This site on Hfq, an RNA-binding protein from an unclassified Hydrogenobaculum, poses a mixed chemical problem: an antibody Fv must cover valines and a tyrosine on exposed strands while accommodating an arginine and several glutamates around them. Every structure and binding effect here, however plausible, is a prediction and not a measurement.

Target: MTENLQDKILEDAKEKGIEVVIYLTRGNRIVGKVLDQDKYTVLLKSESGTNLIYKHAISTVVIEEASEN

Starting Fv, numbered sequentially along each chain: VH: QVQLVESGGGVAQPGRSLRLSCAASGFNSSSHELHWVRQAPGKGLEWVAGIAPDGSHKYYTDSVKGRFTISRDNSRSTLYLDINSLRAEDTAVYYCARQRFKDFTLYLDLWGLGTLVTVSS VL: DIQVTQSPSSLSAFVGDRVTITCRASQGIKRALNWYQQKPGRAPKLLISSASTLQRGVPSRFTASGSGTHFTLTISSLQPEDFATYYCQQFTNDSPSAFGGGTKVDIK

Folding the sequences together gives this model.
Amino acid sequence: MTENLQDKILEDAKEKGIEVVIYLTRGNRIVGKVLDQDKYTVLLKSESGTNLIYKHAISTVVIEEASEN
Amino acid sequence: QVQLVESGGGVAQPGRSLRLSCAASGFNSSSHELHWVRQAPGKGLEWVAGIAPDGSHKYYTDSVKGRFTISRDNSRSTLYLDINSLRAEDTAVYYCARQRFKDFTLYLDLWGLGTLVTVSS
Amino acid sequence: DIQVTQSPSSLSAFVGDRVTITCRASQGIKRALNWYQQKPGRAPKLLISSASTLQRGVPSRFTASGSGTHFTLTISSLQPEDFATYYCQQFTNDSPSAFGGGTKVDIK
Repeated sequence: MTENLQDKILEDAKEKGIEVVIYLTRGNRIVGKVLDQDKYTVLLKSESGTNLIYKHAISTVVIEEASEN
Repeated sequence: QVQLVESGGGVAQPGRSLRLSCAASGFNSSSHELHWVRQAPGKGLEWVAGIAPDGSHKYYTDSVKGRFTISRDNSRSTLYLDINSLRAEDTAVYYCARQRFKDFTLYLDLWGLGTLVTVSS
Repeated sequence: DIQVTQSPSSLSAFVGDRVTITCRASQGIKRALNWYQQKPGRAPKLLISSASTLQRGVPSRFTASGSGTHFTLTISSLQPEDFATYYCQQFTNDSPSAFGGGTKVDIK
């Protein structure tokens, strides 16, 4: 399958159960956990519930840094 | 050591402009949203502005829209605030702060010591 | 935009007293509420994130709770070093952030 850094980052976050911040092209941001993804979408659990986000609407995905605690 | 250091404060006349800087060190600042928070003498904290890690998204409190510009230079690990058309009510200590996230929420875990801006005639 | 209001604006108490500070949001923010401590002449310090999560190095006498629109910070046994001003902050994903007006805690 095509090597895609976005898909790899999202899949890694899903497998590890770690939180991400997704910045949308319209300036919104969402903190959540990746539940699943397909070719065109990401299913993200956030505090407001479950969101289906189209990948073309994503500007940036930020992954939780290594623990500093 | 992990720190944020503000600079660029000083005394200025109304209507003039200033640029504040915040130098980050000891951590990868380019992976964090960064913020400006100000505090007028004897008053409470006021959130002013925030900027996404890559600079693509900028957020402002209503009272400063159109006059303040937040920006960052990740190659220099530096955050900026350009304050134009200074007003007396802009007199404050300006803090730089680092955003983190956990449990679906956002918070500011690292703060600088602040830089004082005084607007006087 | 979502505003938060704190009460009381100031209080005085004896060492050992239980102190409670309240923060109310103008609309529901679930658990997107943080608490900060600021001592005179110093930068704010994060105490509590996500309504109730105690930050590393913060004494266990600090506790917080709440959800939606009503939040509290409690100091179970006030100590001399707790003399400070406390701020709540709403920090939702979609809205500009805002701080409460602060609560100044004086030790009698």

The first variant is heavy-chain E33P + light-chain K30E. E33 hydrogen-bonds to target Y23 and salt-bridges R29; K30 lies against target E47. The pair is predicted to strongly disfavor binding. No reliable complex emerges, perhaps because proline removes the salt bridge while glutamate faces a like charge.

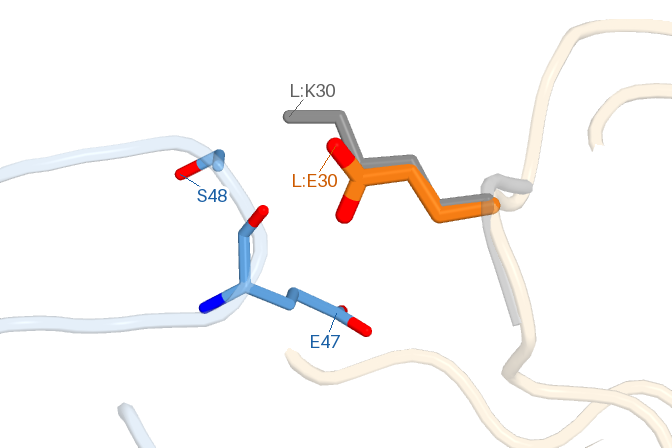
Light-chain K30E near target E47 and S48, with old side chains gray, new ones orange and target residues blue. Dashes in these pictures mark polar contacts in a single prediction; only those that persist from model to model count as bonds in the text.

Next is heavy-chain D54N + S56R + Y59L + F101K. D54 hydrogen-bonds to target T60, S56 grazes it, Y59 rests on R29, and F101 covers V20, V21, V31, V62 and I63. This mutant should bind far less avidly than the baseline. K101 gains a salt bridge to target E64 but leaves V62 and I63, and L59 scarcely reaches R29. Lost packing probably outweighs the new ion pair.

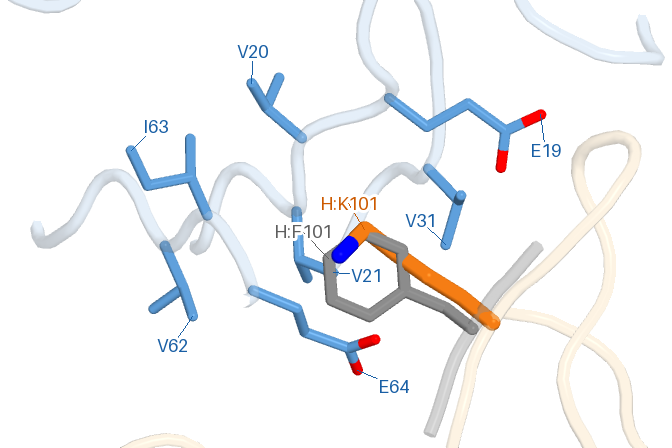
Heavy-chain F101K with target E19, V21, V31, V62 and E64.

In heavy-chain L106Q + light-chain T92Y, the leucine starts against target V31 and the threonine has no steady partner. Predicted binding worsens sharply. Q106 trades V31 for a hydrogen bond to R29, and Y92 only brushes E47. An amide seems a poor cover for valine.

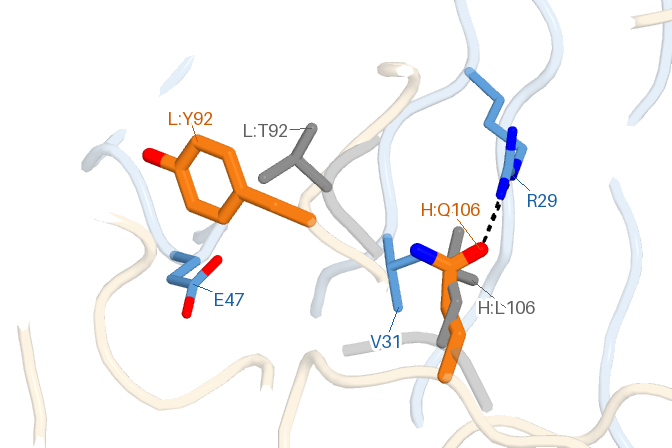
Heavy-chain L106Q and light-chain T92Y with target R29, V31 and E47.

Heavy-chain D54Y + light-chain R31E changes residues that hydrogen-bond to target T60 and, through the backbone, E47. The modelled influence on binding is about neutral, and the baseline stays. Both bonds vanish, so they may be dispensable, or offset by a new one from heavy-chain Q99 to target R29.

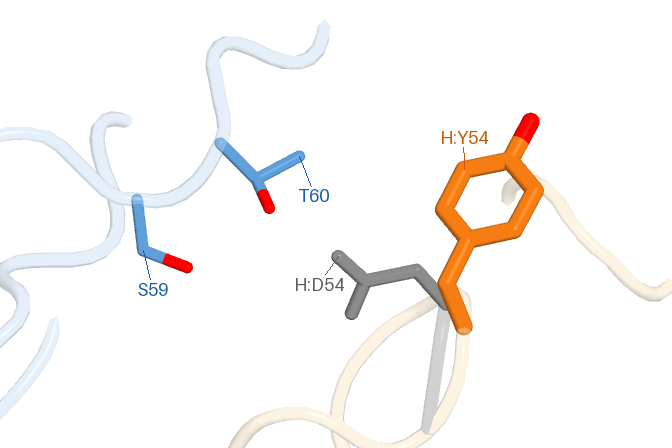
Heavy-chain D54Y with target S59 and T60.

Heavy-chain P53M + R98K + R100L + K102F alters a proline on target Y23, an arginine paired with E68, and residues skimming E68 and E19. This variant should bind much less avidly. The model cannot place it confidently; removing positive charge beside glutamates is one possible cause.

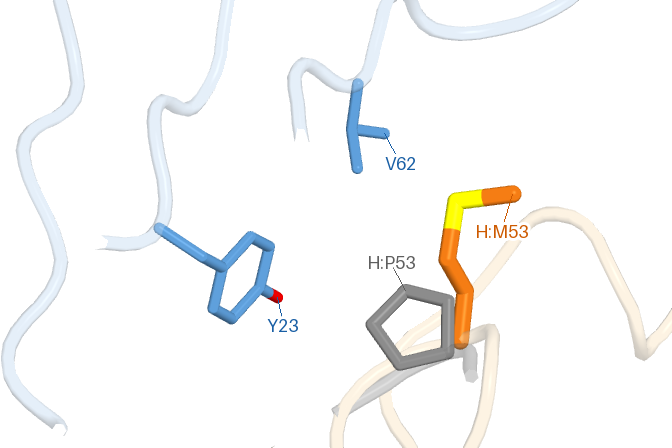
Heavy-chain P53M with target Y23 and V62.

Heavy-chain D54E + F101L + light-chain R31L + R56K revisits the T60 bond, the valine patch and the E47 bond; R56 has no regular contact. Computed binding worsens greatly. L31 keeps its bond and E54 loses its own, while L101 retreats from target V20, V21, V62 and I63. Leucine is probably too small for this patch.

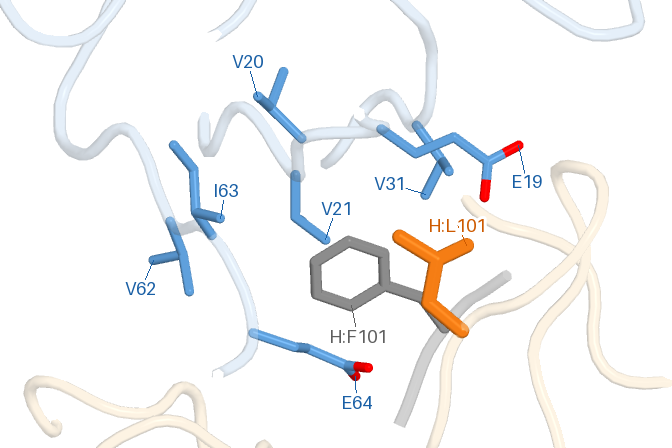
Heavy-chain F101L with target V20, V21, V31, V62 and I63.

In heavy-chain D103N + light-chain A32S, the aspartate's backbone bonds to target E19 and the alanine just reaches E47. The pair is predicted to favor binding and becomes the baseline. N103 keeps the backbone bond while shedding a negative charge near E19, and the S32 hydroxyl bonds to E47. Either could explain the gain.

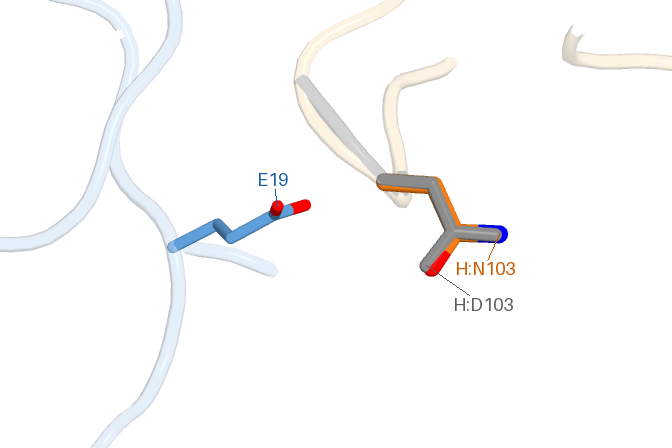
Heavy-chain D103N with target E19.

Heavy-chain L106Q + light-chain S32Y + N93Y + S95N follows. L106 and N93 touch target V31, N93 also bonds to N28 and R29, S32 bonds to E47, and S95 grazes N28. The mutant should bind far less avidly. Both tyrosines preserve the hydrogen bonds, but Q106 and heavy-chain F101 leave V31, which may account for the loss.

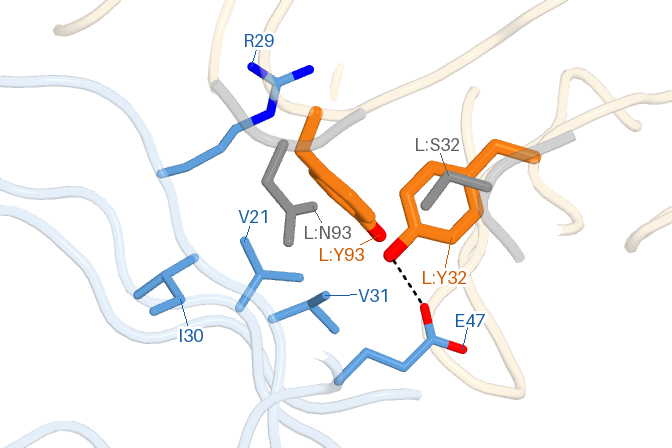
Light-chain N93Y and S32Y with target R29, I30, V31 and E47.

Heavy-chain N103V + light-chain S32Y replaces the residues bonded to target E19 and E47. Predicted binding falls steeply. V103 retains its backbone bond, but Y32 merely leans on E47, and light-chain R31 and N93 lose bonds to E47 and N28. The bulky ring may displace these loops.

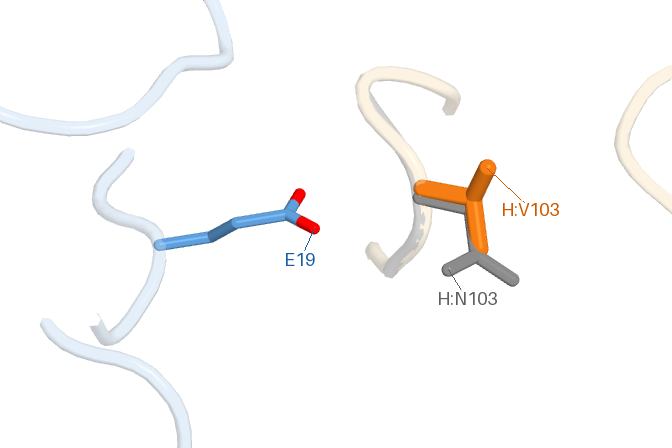
Heavy-chain N103V with target E19.

Heavy-chain F101Y + F104I changes the ring on the valine patch and another spanning target G32, K33 and K45 to E47. The swaps are predicted to disfavor binding. Y101 bonds to the backbone of E19 and E64 but loses V62, while I104 loses K33 and K45. Polar gains apparently fail to repay the reduced packing.

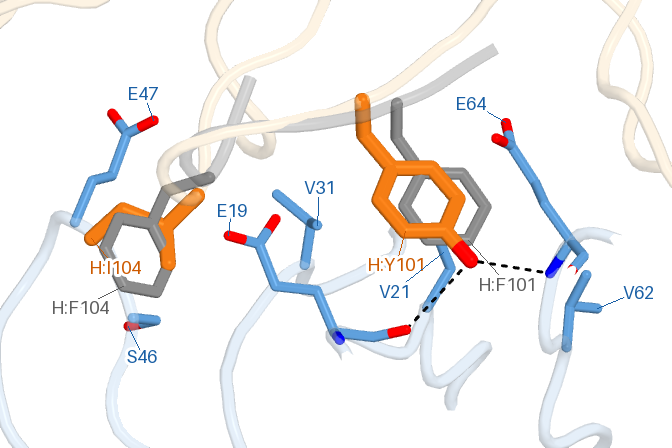
Heavy-chain F101Y and F104I with target E19, V31, E47, V62 and E64.

Heavy-chain E33W + A52W + H57F + light-chain K30V replaces the residues around target Y23, including the partner of R29, and a lysine against E47 and S48. This mutant should bind much less avidly. No dependable arrangement is found. The tryptophans may crowd Y23, and neither E33's salt bridge nor H57's side-chain hydrogen bonds could survive.

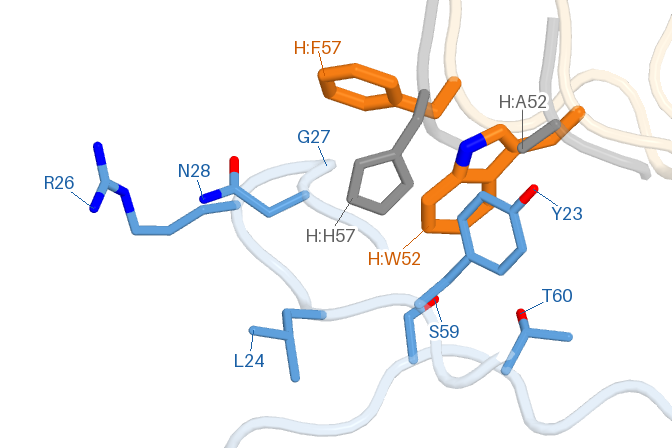
Heavy-chain A52W and H57F with target Y23, L24 and G27.

Heavy-chain L106F + light-chain S95P changes the leucine on target V31 and a serine grazing N28. Modelled binding improves, and both swaps join the baseline. F106 spreads across V21, R29 and V31, while P95 settles against N28. The broader ring likely buries more nonpolar surface, and proline may steady its loop.

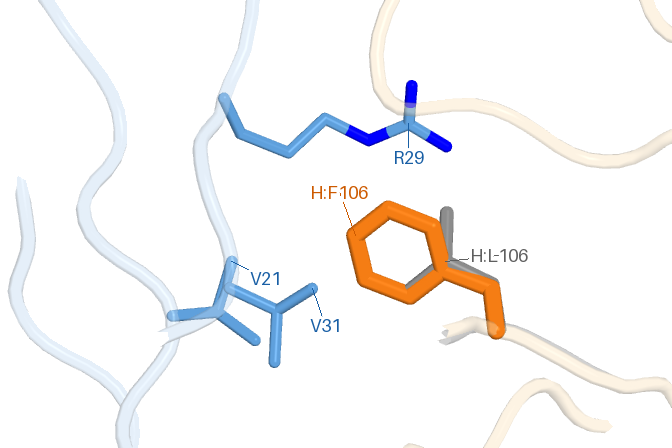
Heavy-chain L106F with target V21, R29 and V31.

In heavy-chain F104R + light-chain S32Y, the phenylalanine starts on target G32, K33 and K45 to E47, and the serine bonds to E47. The pair is predicted to disfavor binding heavily. The Fv shifts, and although Y32 keeps the bond, R104 abandons its packing site, pairing with E19 close to positively charged K33. Repulsion and lost packing probably both contribute.

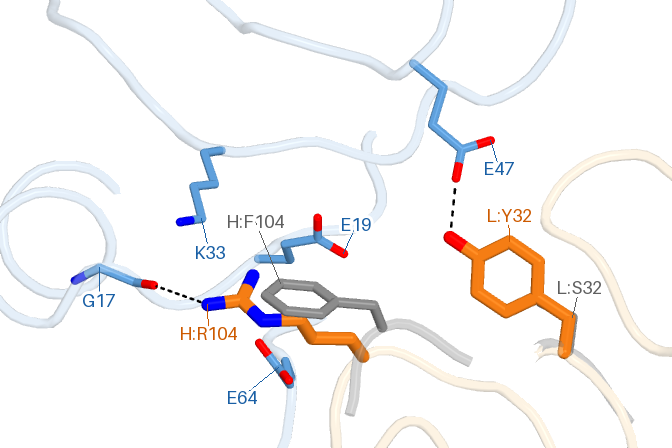
Heavy-chain F104R and light-chain S32Y with target E19, K33 and E47, the old binder overlaid on the new placement.

Heavy-chain H32D + D54Q + Y59I + light-chain T92D alters residues that respectively skim target E64, bond to T60, rest on R29 and brush R29. The variant should bind far less avidly. D92 gains a backbone bond to R29, but I59 loses contact and heavy-chain R100 loses its salt bridge to E64. The missing ring and an added acid near E64 are plausible causes.

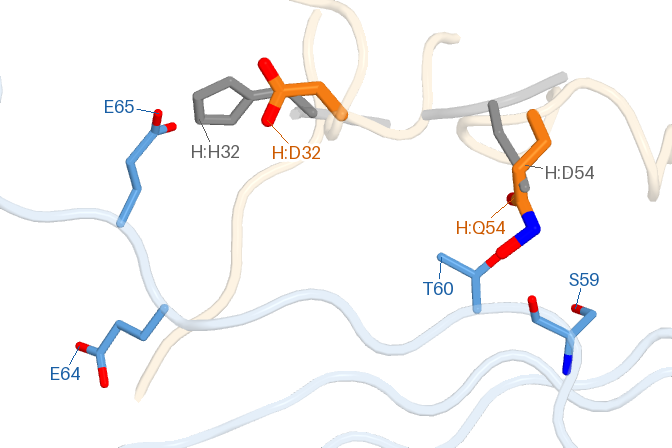
Heavy-chain D54Q and H32D with target T60, E64 and E65.

Next comes heavy-chain K102S + F106P + light-chain S32L + N93R. K102 grazes target E19, F106 covers V21, R29 and V31, S32 bonds to E47, and N93 bonds to R29 and V31. Computed binding worsens markedly. P106 and L32 disengage, and R93 touches only I30. Losing both packing and hydrogen bonds likely explains the drop.

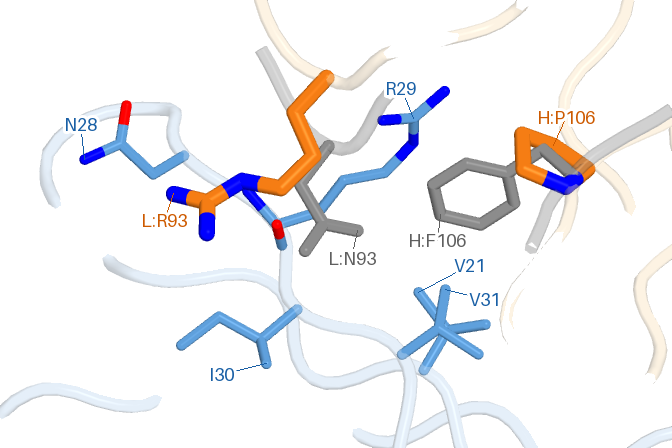
Light-chain N93R and heavy-chain F106P with target V21, R29, I30 and V31.

Heavy-chain Q99M + F104L + light-chain Q55H + D94N changes residues that respectively bond to target R29, lie across G32 to E47, lack a steady partner, and bond to N28. The set is predicted to favor binding and becomes the baseline. L104 gives up K33 and K45 but leans on E19, N94 keeps its bond, and M99 loses its own. Heavy-chain H32 and R98 gain contacts with target E68 and N69. These changes do not clearly explain the gain.

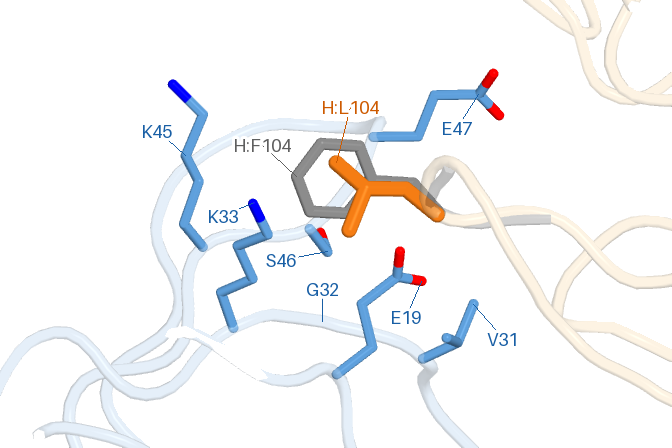
Heavy-chain F104L with target E19, G32, S46 and E47.

The best design carries heavy-chain Q99M + D103N + F104L + L106F and light-chain A32S + Q55H + D94N + S95P. Its interface is modelled confidently, and its predicted binding is far better than the start's.

Final Fv: VH: QVQLVESGGGVAQPGRSLRLSCAASGFNSSSHELHWVRQAPGKGLEWVAGIAPDGSHKYYTDSVKGRFTISRDNSRSTLYLDINSLRAEDTAVYYCARMRFKNLTFYLDLWGLGTLVTVSS VL: DIQVTQSPSSLSAFVGDRVTITCRASQGIKRSLNWYQQKPGRAPKLLISSASTLHRGVPSRFTASGSGTHFTLTISSLQPEDFATYYCQQFTNNPPSAFGGGTKVDIK

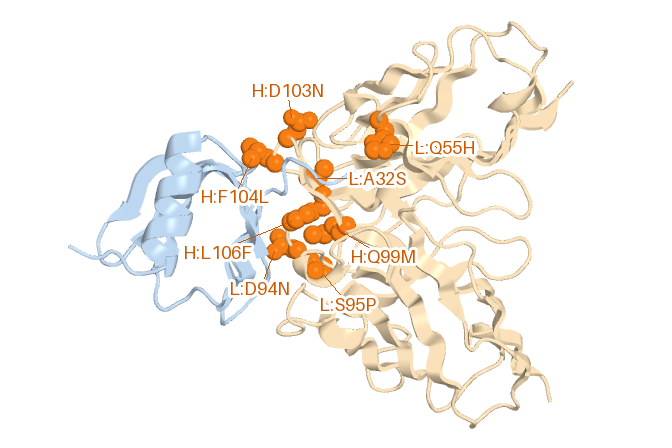
The final complex, with the target pale blue, the binder pale orange and side chains differing from the start as orange spheres.

No swap is tested alone, so each preference is an inference. The predictions favor phenylalanines at heavy-chain 101 and 106 over the target's valines, and a nonpolar residue at 104, where leucine serves although the isoleucine variant fares worse. Around target Y23 and R29, they favor keeping heavy-chain E33, compact A52 and P53, and the rings of H57 and Y59. At the rim, they favor neutral heavy-chain N103 by target E19, light-chain S32 bonding to E47, and light-chain N93, N94 and P95 along N28 to V31, with heavy-chain R98 and R100 facing the acidic tail. Heavy-chain 54 and light-chain 31 appear more tolerant. The predictions discourage bulk at light-chain 32, crowding around target Y23, and trading nonpolar coverage for a hydrogen bond or salt bridge.